The starting design is an 88-residue minibinder whose first two helices lie against the target, a MerR family transcriptional regulator from Gammaproteobacteria. All structures and binding outcomes described here come from computation rather than measurement.

Target sequence: MQSNTDLYQLNSHLISFTQICDCCELPATTLAEMLDYGVIAPSAMTITEHEALYEAECIQKVRKAARLCRDLEVNIAGAALALDLLDEINTLRERLLIVE

Starting design: SAFLLAEWHAEKAIKAFGGPLPYFAMKRAGNLGEAVKQLPDKDDVRRIKQLVQDGFAALLKDPKKADHARGNKSAYDYLIRIIDEVLA

On the binder's first helix, Leu4, Leu5 and Trp8 lie along a target loop, with Trp8 also reaching the target's Leu35, while Lys12 and Lys15 form salt bridges with the target's Asp36. On the second helix, Phe24 rests against the target's Tyr37, Ala77 and Ala80, Tyr23 and Lys27 engage its Asp84, and Lys27 and Arg28 hydrogen-bond to its backbone. All substitutions are in the binder, and each mutant is built on and compared with the running best, initially this design.

L5S is predicted to diminish binding sharply. Leu5 covers the target's Pro42, Ser43, Ala44 and Met45, whereas serine only grazes its Ile47. A small polar side chain probably leaves this stretch of loop poorly covered.

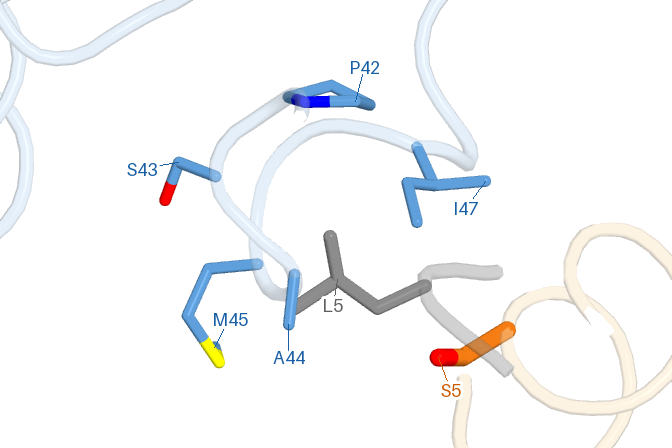
L5S beside the target's Pro42, Ser43, Ala44, Met45 and Ile47, with the old side chain gray, the new one orange and target residues blue. Only one of the repeated predictions is pictured each time, with dashes for its possible hydrogen bonds; some don't hold up in repeat predictions, and the text doesn't count them.

P40E is predicted to boost binding and becomes the running best. Neither proline nor glutamate at this binder loop position makes a lasting target contact, so the benefit is presumably indirect. The binder's N-terminal end does shift: Ser1 gains backbone hydrogen bonds with the target's Ala44 and Ile47, and Leu4 trades the target's Met45 and His50 for Ile47.

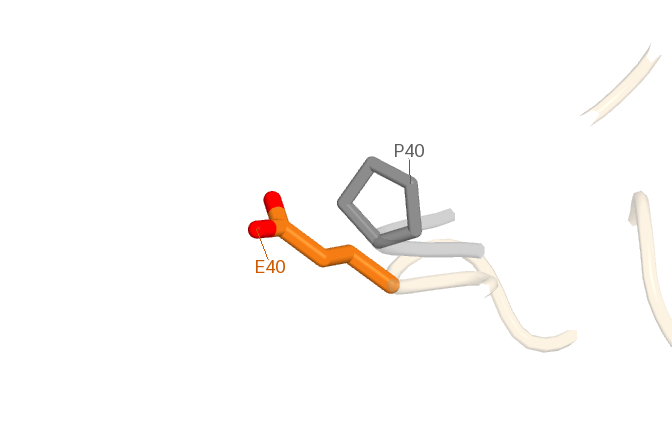
P40E, with no target residue near enough to draw.

K15H/F24K is expected to hurt badly, and the mutant cannot be placed reliably on the target. Histidine, usually neutral, is a poor stand-in for Lys15 in its salt bridge with the target's Asp36, and lysine puts a charge where Phe24 covers a largely nonpolar patch. Either change could be responsible.

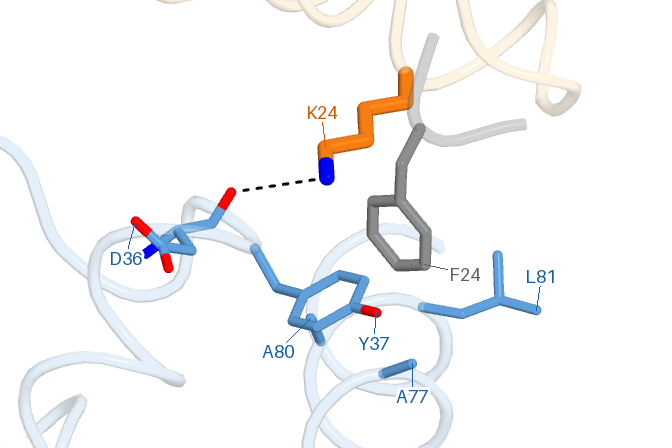
F24K with the target's Asp36, Tyr37, Ala77, Ala80 and Leu81.

A2S is predicted to be damaging. Ala2 only brushes the target's Ala44, and serine has no consistent contact. The binder also loses the Ser1 hydrogen bond to Ala44 and the Leu4 contact with the target's Glu49, so a disturbance of neighboring residues may be the cause.

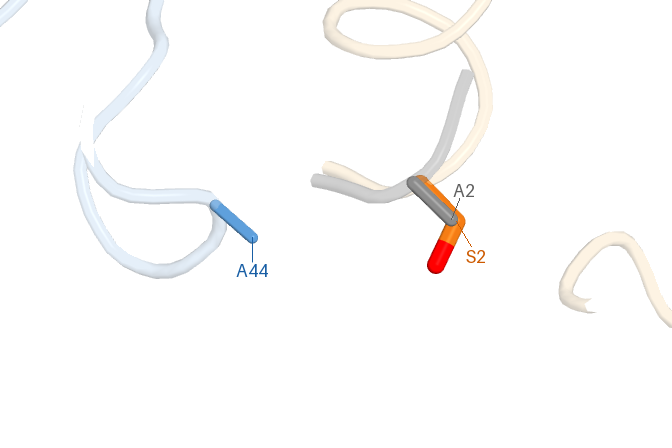
A2S near the target's Ala44.

L5I is expected to hurt. Isoleucine keeps the target's Pro42 and Ala44 but exchanges Ser43 for Met45, and the binder's Ser1 loses its backbone hydrogen bonds. Since the isomers are similarly hydrophobic, shape seems to matter here, with branching close to the backbone fitting less well.

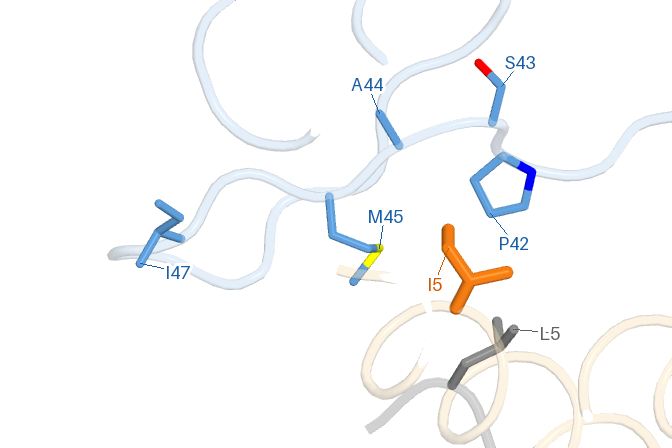
L5I with the target's Pro42, Ser43, Ala44, Met45 and Ile47.

K15E/K27A is predicted to be severely damaging, leaving no dependable binding arrangement. Glutamate replaces a salt-bridge partner of the target's Asp36 with a like charge, while alanine cannot reproduce Lys27's bonds to the target's Asp84 and Tyr37 backbone. Their separate costs are unknown.

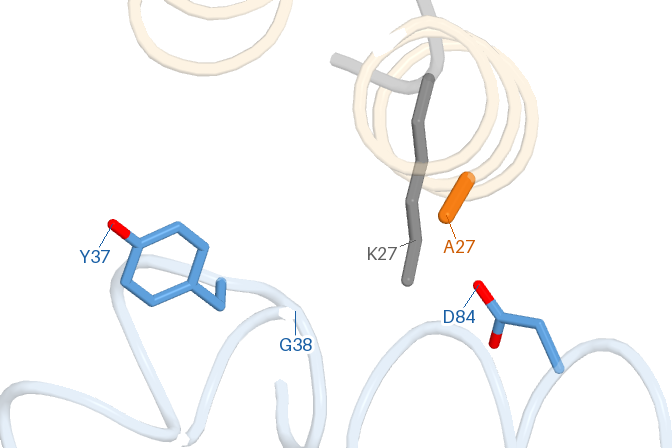
K27A with the target's Tyr37, Gly38 and Asp84.

L4K/R28H is predicted to be advantageous, and both substitutions join P40E in the running best. Lys4 keeps leucine's contacts with the target's Ile47, Thr48 and Glu49 and adds a salt bridge to Glu49. His28 retains arginine's hydrogen bond to the target's Asp36 backbone but drops the one to Leu35. The new charge pair is a plausible contributor, though neither substitution is tested alone.

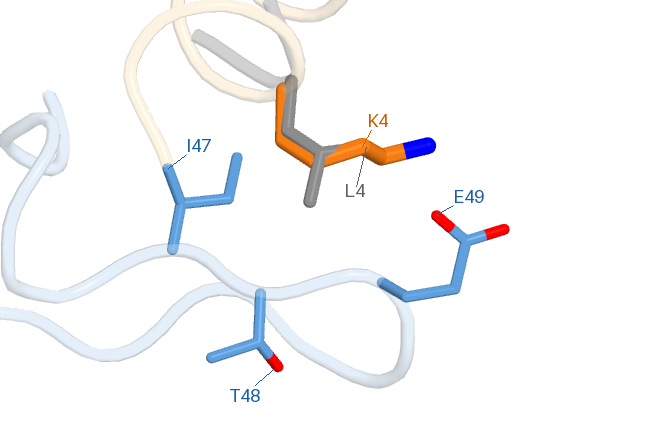
L4K with the target's Ile47, Thr48 and Glu49.

H28I is predicted to be tolerated, with no clear gain, so His28 stays. Isoleucine gives up the hydrogen bond to the target's Asp36 backbone and only skims Asp36, Tyr37 and Gly38, while the binder's Phe24 picks up the target's Leu81. That hydrogen bond appears dispensable.

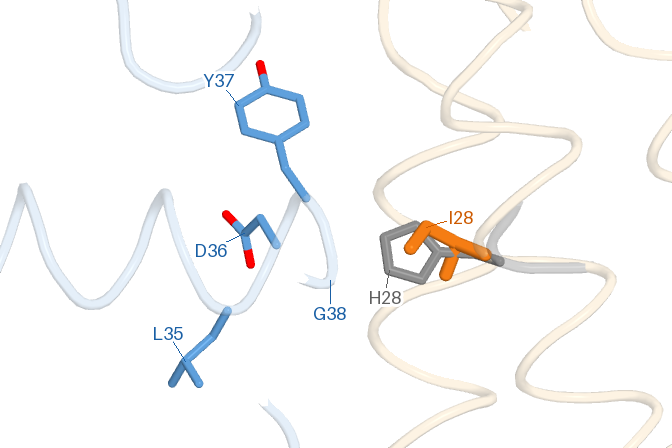
H28I with the target's Leu35, Asp36, Tyr37 and Gly38.

With W8I, binding is predicted to diminish greatly. Trp8 spans the target's Leu35, Ala41, Pro42 and Ile47, of which isoleucine reaches only Pro42, and the binder's Lys4 also loses contacts. The broad indole ring likely fills a nonpolar space that a compact side chain cannot.

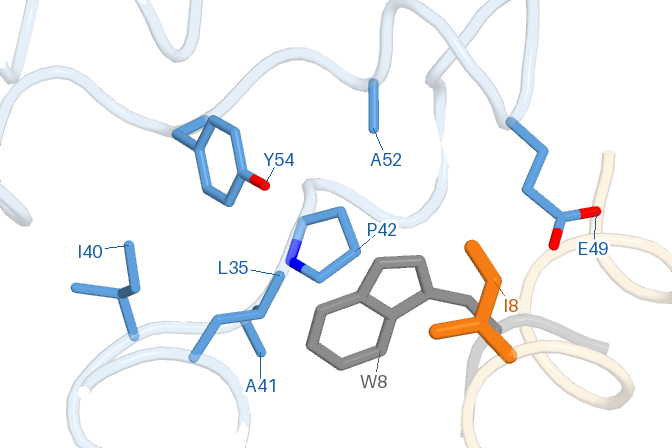
W8I with the target's Leu35, Ile40, Ala41, Pro42, Glu49, Ala52 and Tyr54.

L5F/F24M is expected to hurt considerably. Phe5 exchanges the target's Pro42 for Ile47, Met24 loses the target's Ala80, and the binder's Trp8 slips off the target's Leu35. Both replacements are hydrophobic, which suggests a problem of fit.

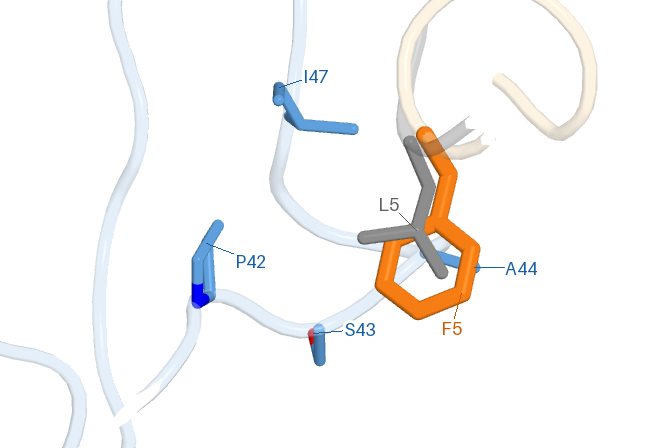
L5F with the target's Pro42, Ser43, Ala44 and Ile47.

F24M alone is predicted to diminish binding, though less than the pair, implying that Phe5 carries a cost of its own. Methionine keeps the target's Tyr37 and Ala77 but misses Ala80. A flexible chain probably covers this patch less well than a flat ring.

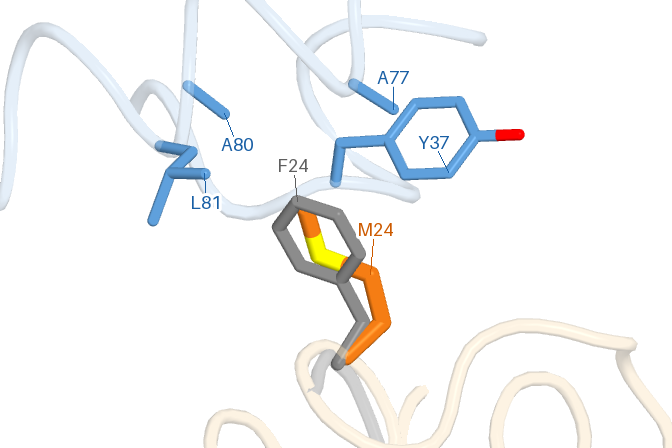
F24M with the target's Tyr37, Ala77, Ala80 and Leu81.

Y23A is predicted to be highly damaging. Tyr23 lies against the target's Leu81 and Asp84 and hydrogen-bonds to the latter, while alanine does neither. The binder's Phe24 gains contact with Leu81, apparently without making up for the missing ring and hydroxyl.

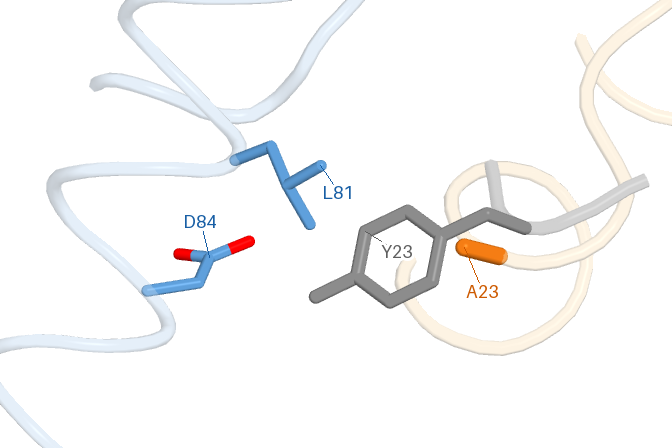
Y23A with the target's Leu81 and Asp84.

S1F/K12P is expected to hurt severely, and no trustworthy placement emerges. Ser1 binds the target's Ala44 and Ile47 through its backbone, where a bulky ring might crowd the loop. Proline removes Lys12's salt bridge to the target's Asp36 and its contact with Leu35, and may kink the first helix. The effects cannot be separated.

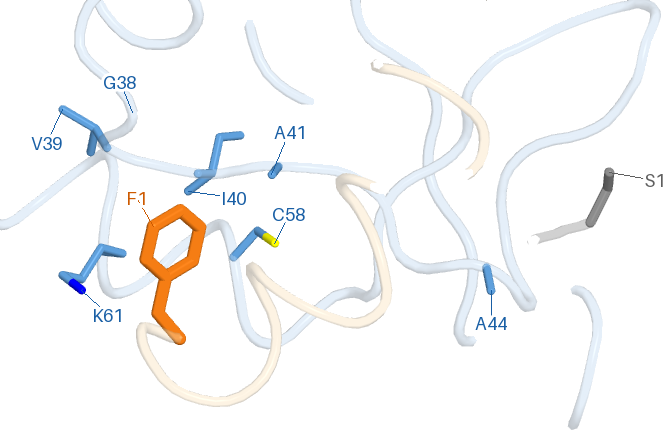
S1F, laid onto the earlier design's pose, with the target's Gly38, Val39, Ile40, Ala41, Ala44, Cys58 and Lys61.

W8Y/F24T is predicted to diminish binding substantially. Tyr8 holds on to only the target's Pro42, and Thr24 to only its Tyr37. Shrinking both hydrophobic anchors together probably explains the loss, and in this mutant a smaller aromatic ring fails to match tryptophan's reach.

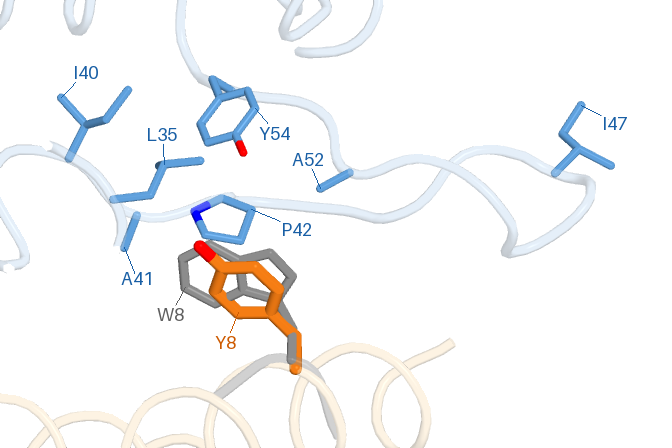
W8Y with the target's Leu35, Ile40, Ala41, Pro42, Ile47, Ala52 and Tyr54.

A2S, now in the presence of Lys4 and His28, is predicted to be tolerated but offers no gain and is not kept. Serine brushes the target's Ala44 just as alanine does, and neighboring contacts hold. Its earlier cost therefore seems to depend on the surrounding sequence.

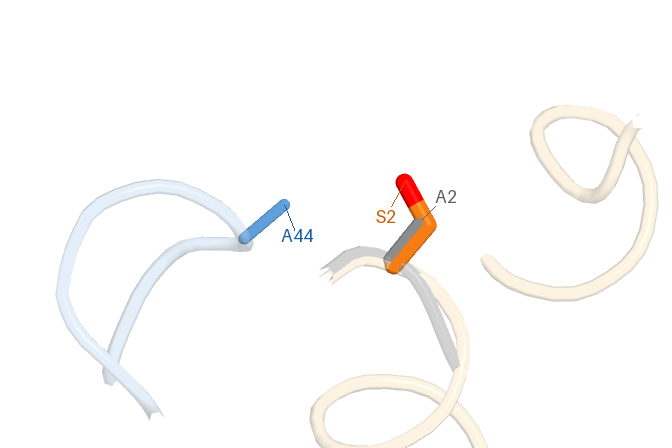
A2S on the updated design, near the target's Ala44.

For K27T, the prediction is heavily damaging. Lys27 hydrogen-bonds to the target's Tyr37 and Gly38 backbone and forms a salt bridge with Asp84, whereas threonine hardly reaches Asp84. Linking these sites likely takes both length and a positive charge.

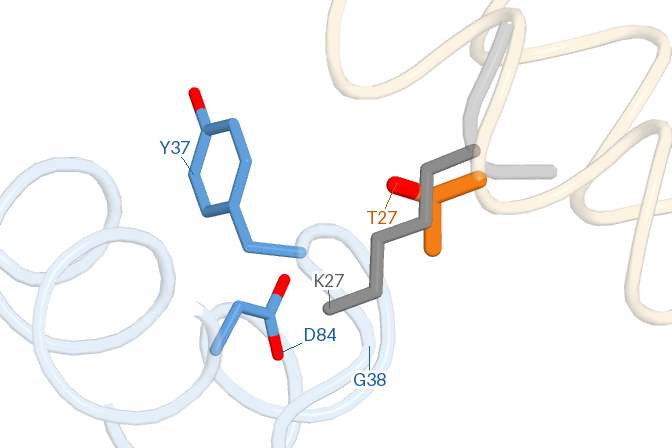
K27T with the target's Tyr37, Gly38 and Asp84.

K27D is expected to hurt greatly, with no credible bound arrangement. Aspartate is short, cannot donate lysine's hydrogen bonds, and would presumably repel the target's Asp84. This agrees with the other replacements of Lys27.

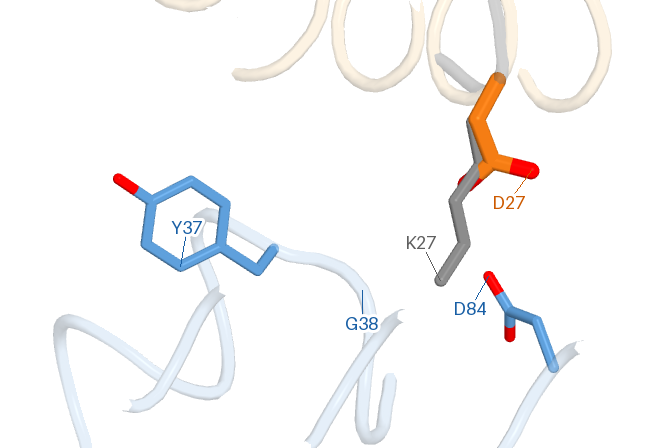
K27D, laid onto the earlier design's pose, with the target's Tyr37, Gly38 and Asp84.

K12D is predicted to diminish binding steeply. The salt bridge with the target's Asp36 gives way to two negative charges close together, and the contact with the target's Leu35 disappears. Repulsion probably compounds the lost attraction.

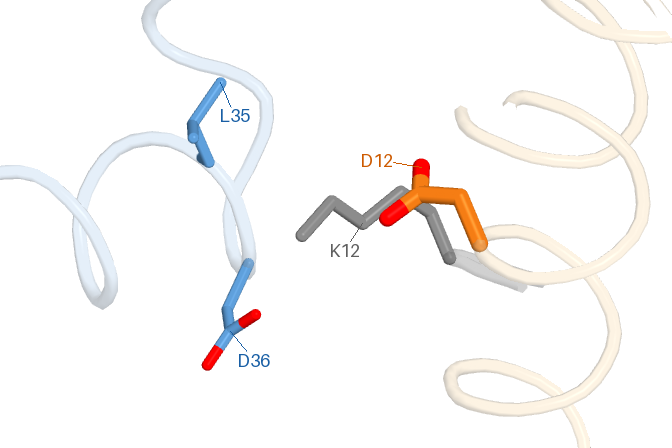
K12D with the target's Leu35 and Asp36.

K4P is predicted to be tolerated, leaving the running best unchanged. Proline touches the target's Met45 instead of Ile47, Thr48 and Glu49, and both the salt bridge and the binder's Ser1 backbone hydrogen bonds vanish. Proline is often accommodated in a helix's first turn, and this end seems able to settle in more than one way, so those bonds are unlikely to be essential.

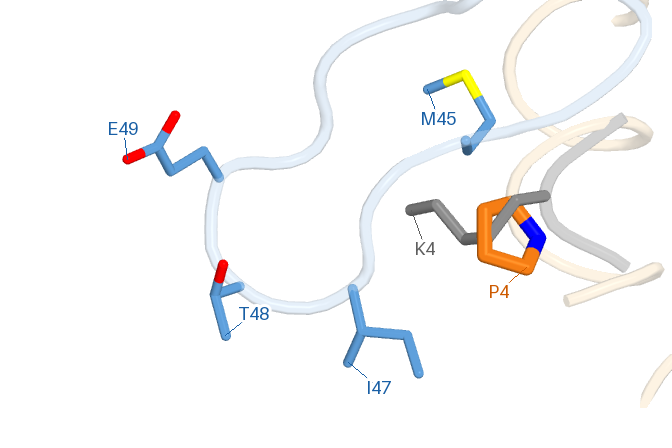
K4P with the target's Met45, Ile47, Thr48 and Glu49.

The best design overall is L4K/R28H/P40E. It has a confidently modelled interface and is predicted to bind far better than the start.

Final design: SAFKLAEWHAEKAIKAFGGPLPYFAMKHAGNLGEAVKQLEDKDDVRRIKQLVQDGFAALLKDPKKADHARGNKSAYDYLIRIIDEVLA

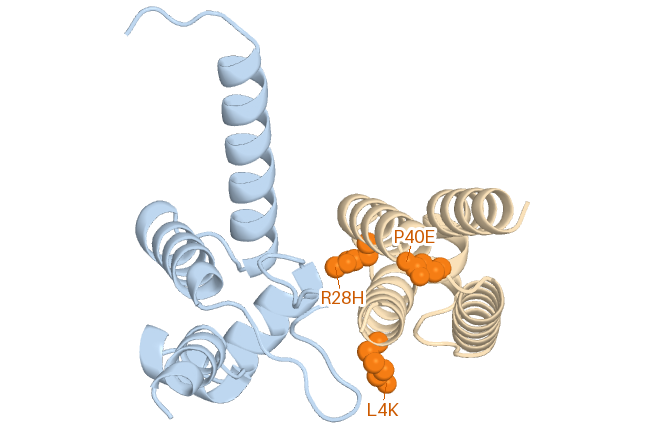
The final complex, with the target pale blue, the binder pale orange and side chains that differ from the start as orange spheres.

Against this target, the predictions favor well-fitted hydrophobic anchors on both binder helices: Leu5 along the target's Pro42 to Ala44, Trp8 between its Leu35 and the loop, and Phe24 over its Tyr37, Ala77 and Ala80. Binder Tyr23 supplies a ring for the target's Leu81 and a hydroxyl for its Asp84. Long, positive side chains are favored opposite the target's aspartates, with binder Lys12 at Asp36 and Lys27 joining Asp84 to the Tyr37 and Gly38 backbone. Binder Lys15 also pairs with Asp36, although it is only ever changed alongside another residue.

Binder positions 4 and 28 allow more variety, position 2 depends on context, and glutamate is favored over proline at position 40 despite making no steady target contact. The predictions argue against shrinking or reshaping the anchors, even with other hydrophobic residues, against shortening Lys27, and against placing negative charge opposite the target's Asp36 or Asp84.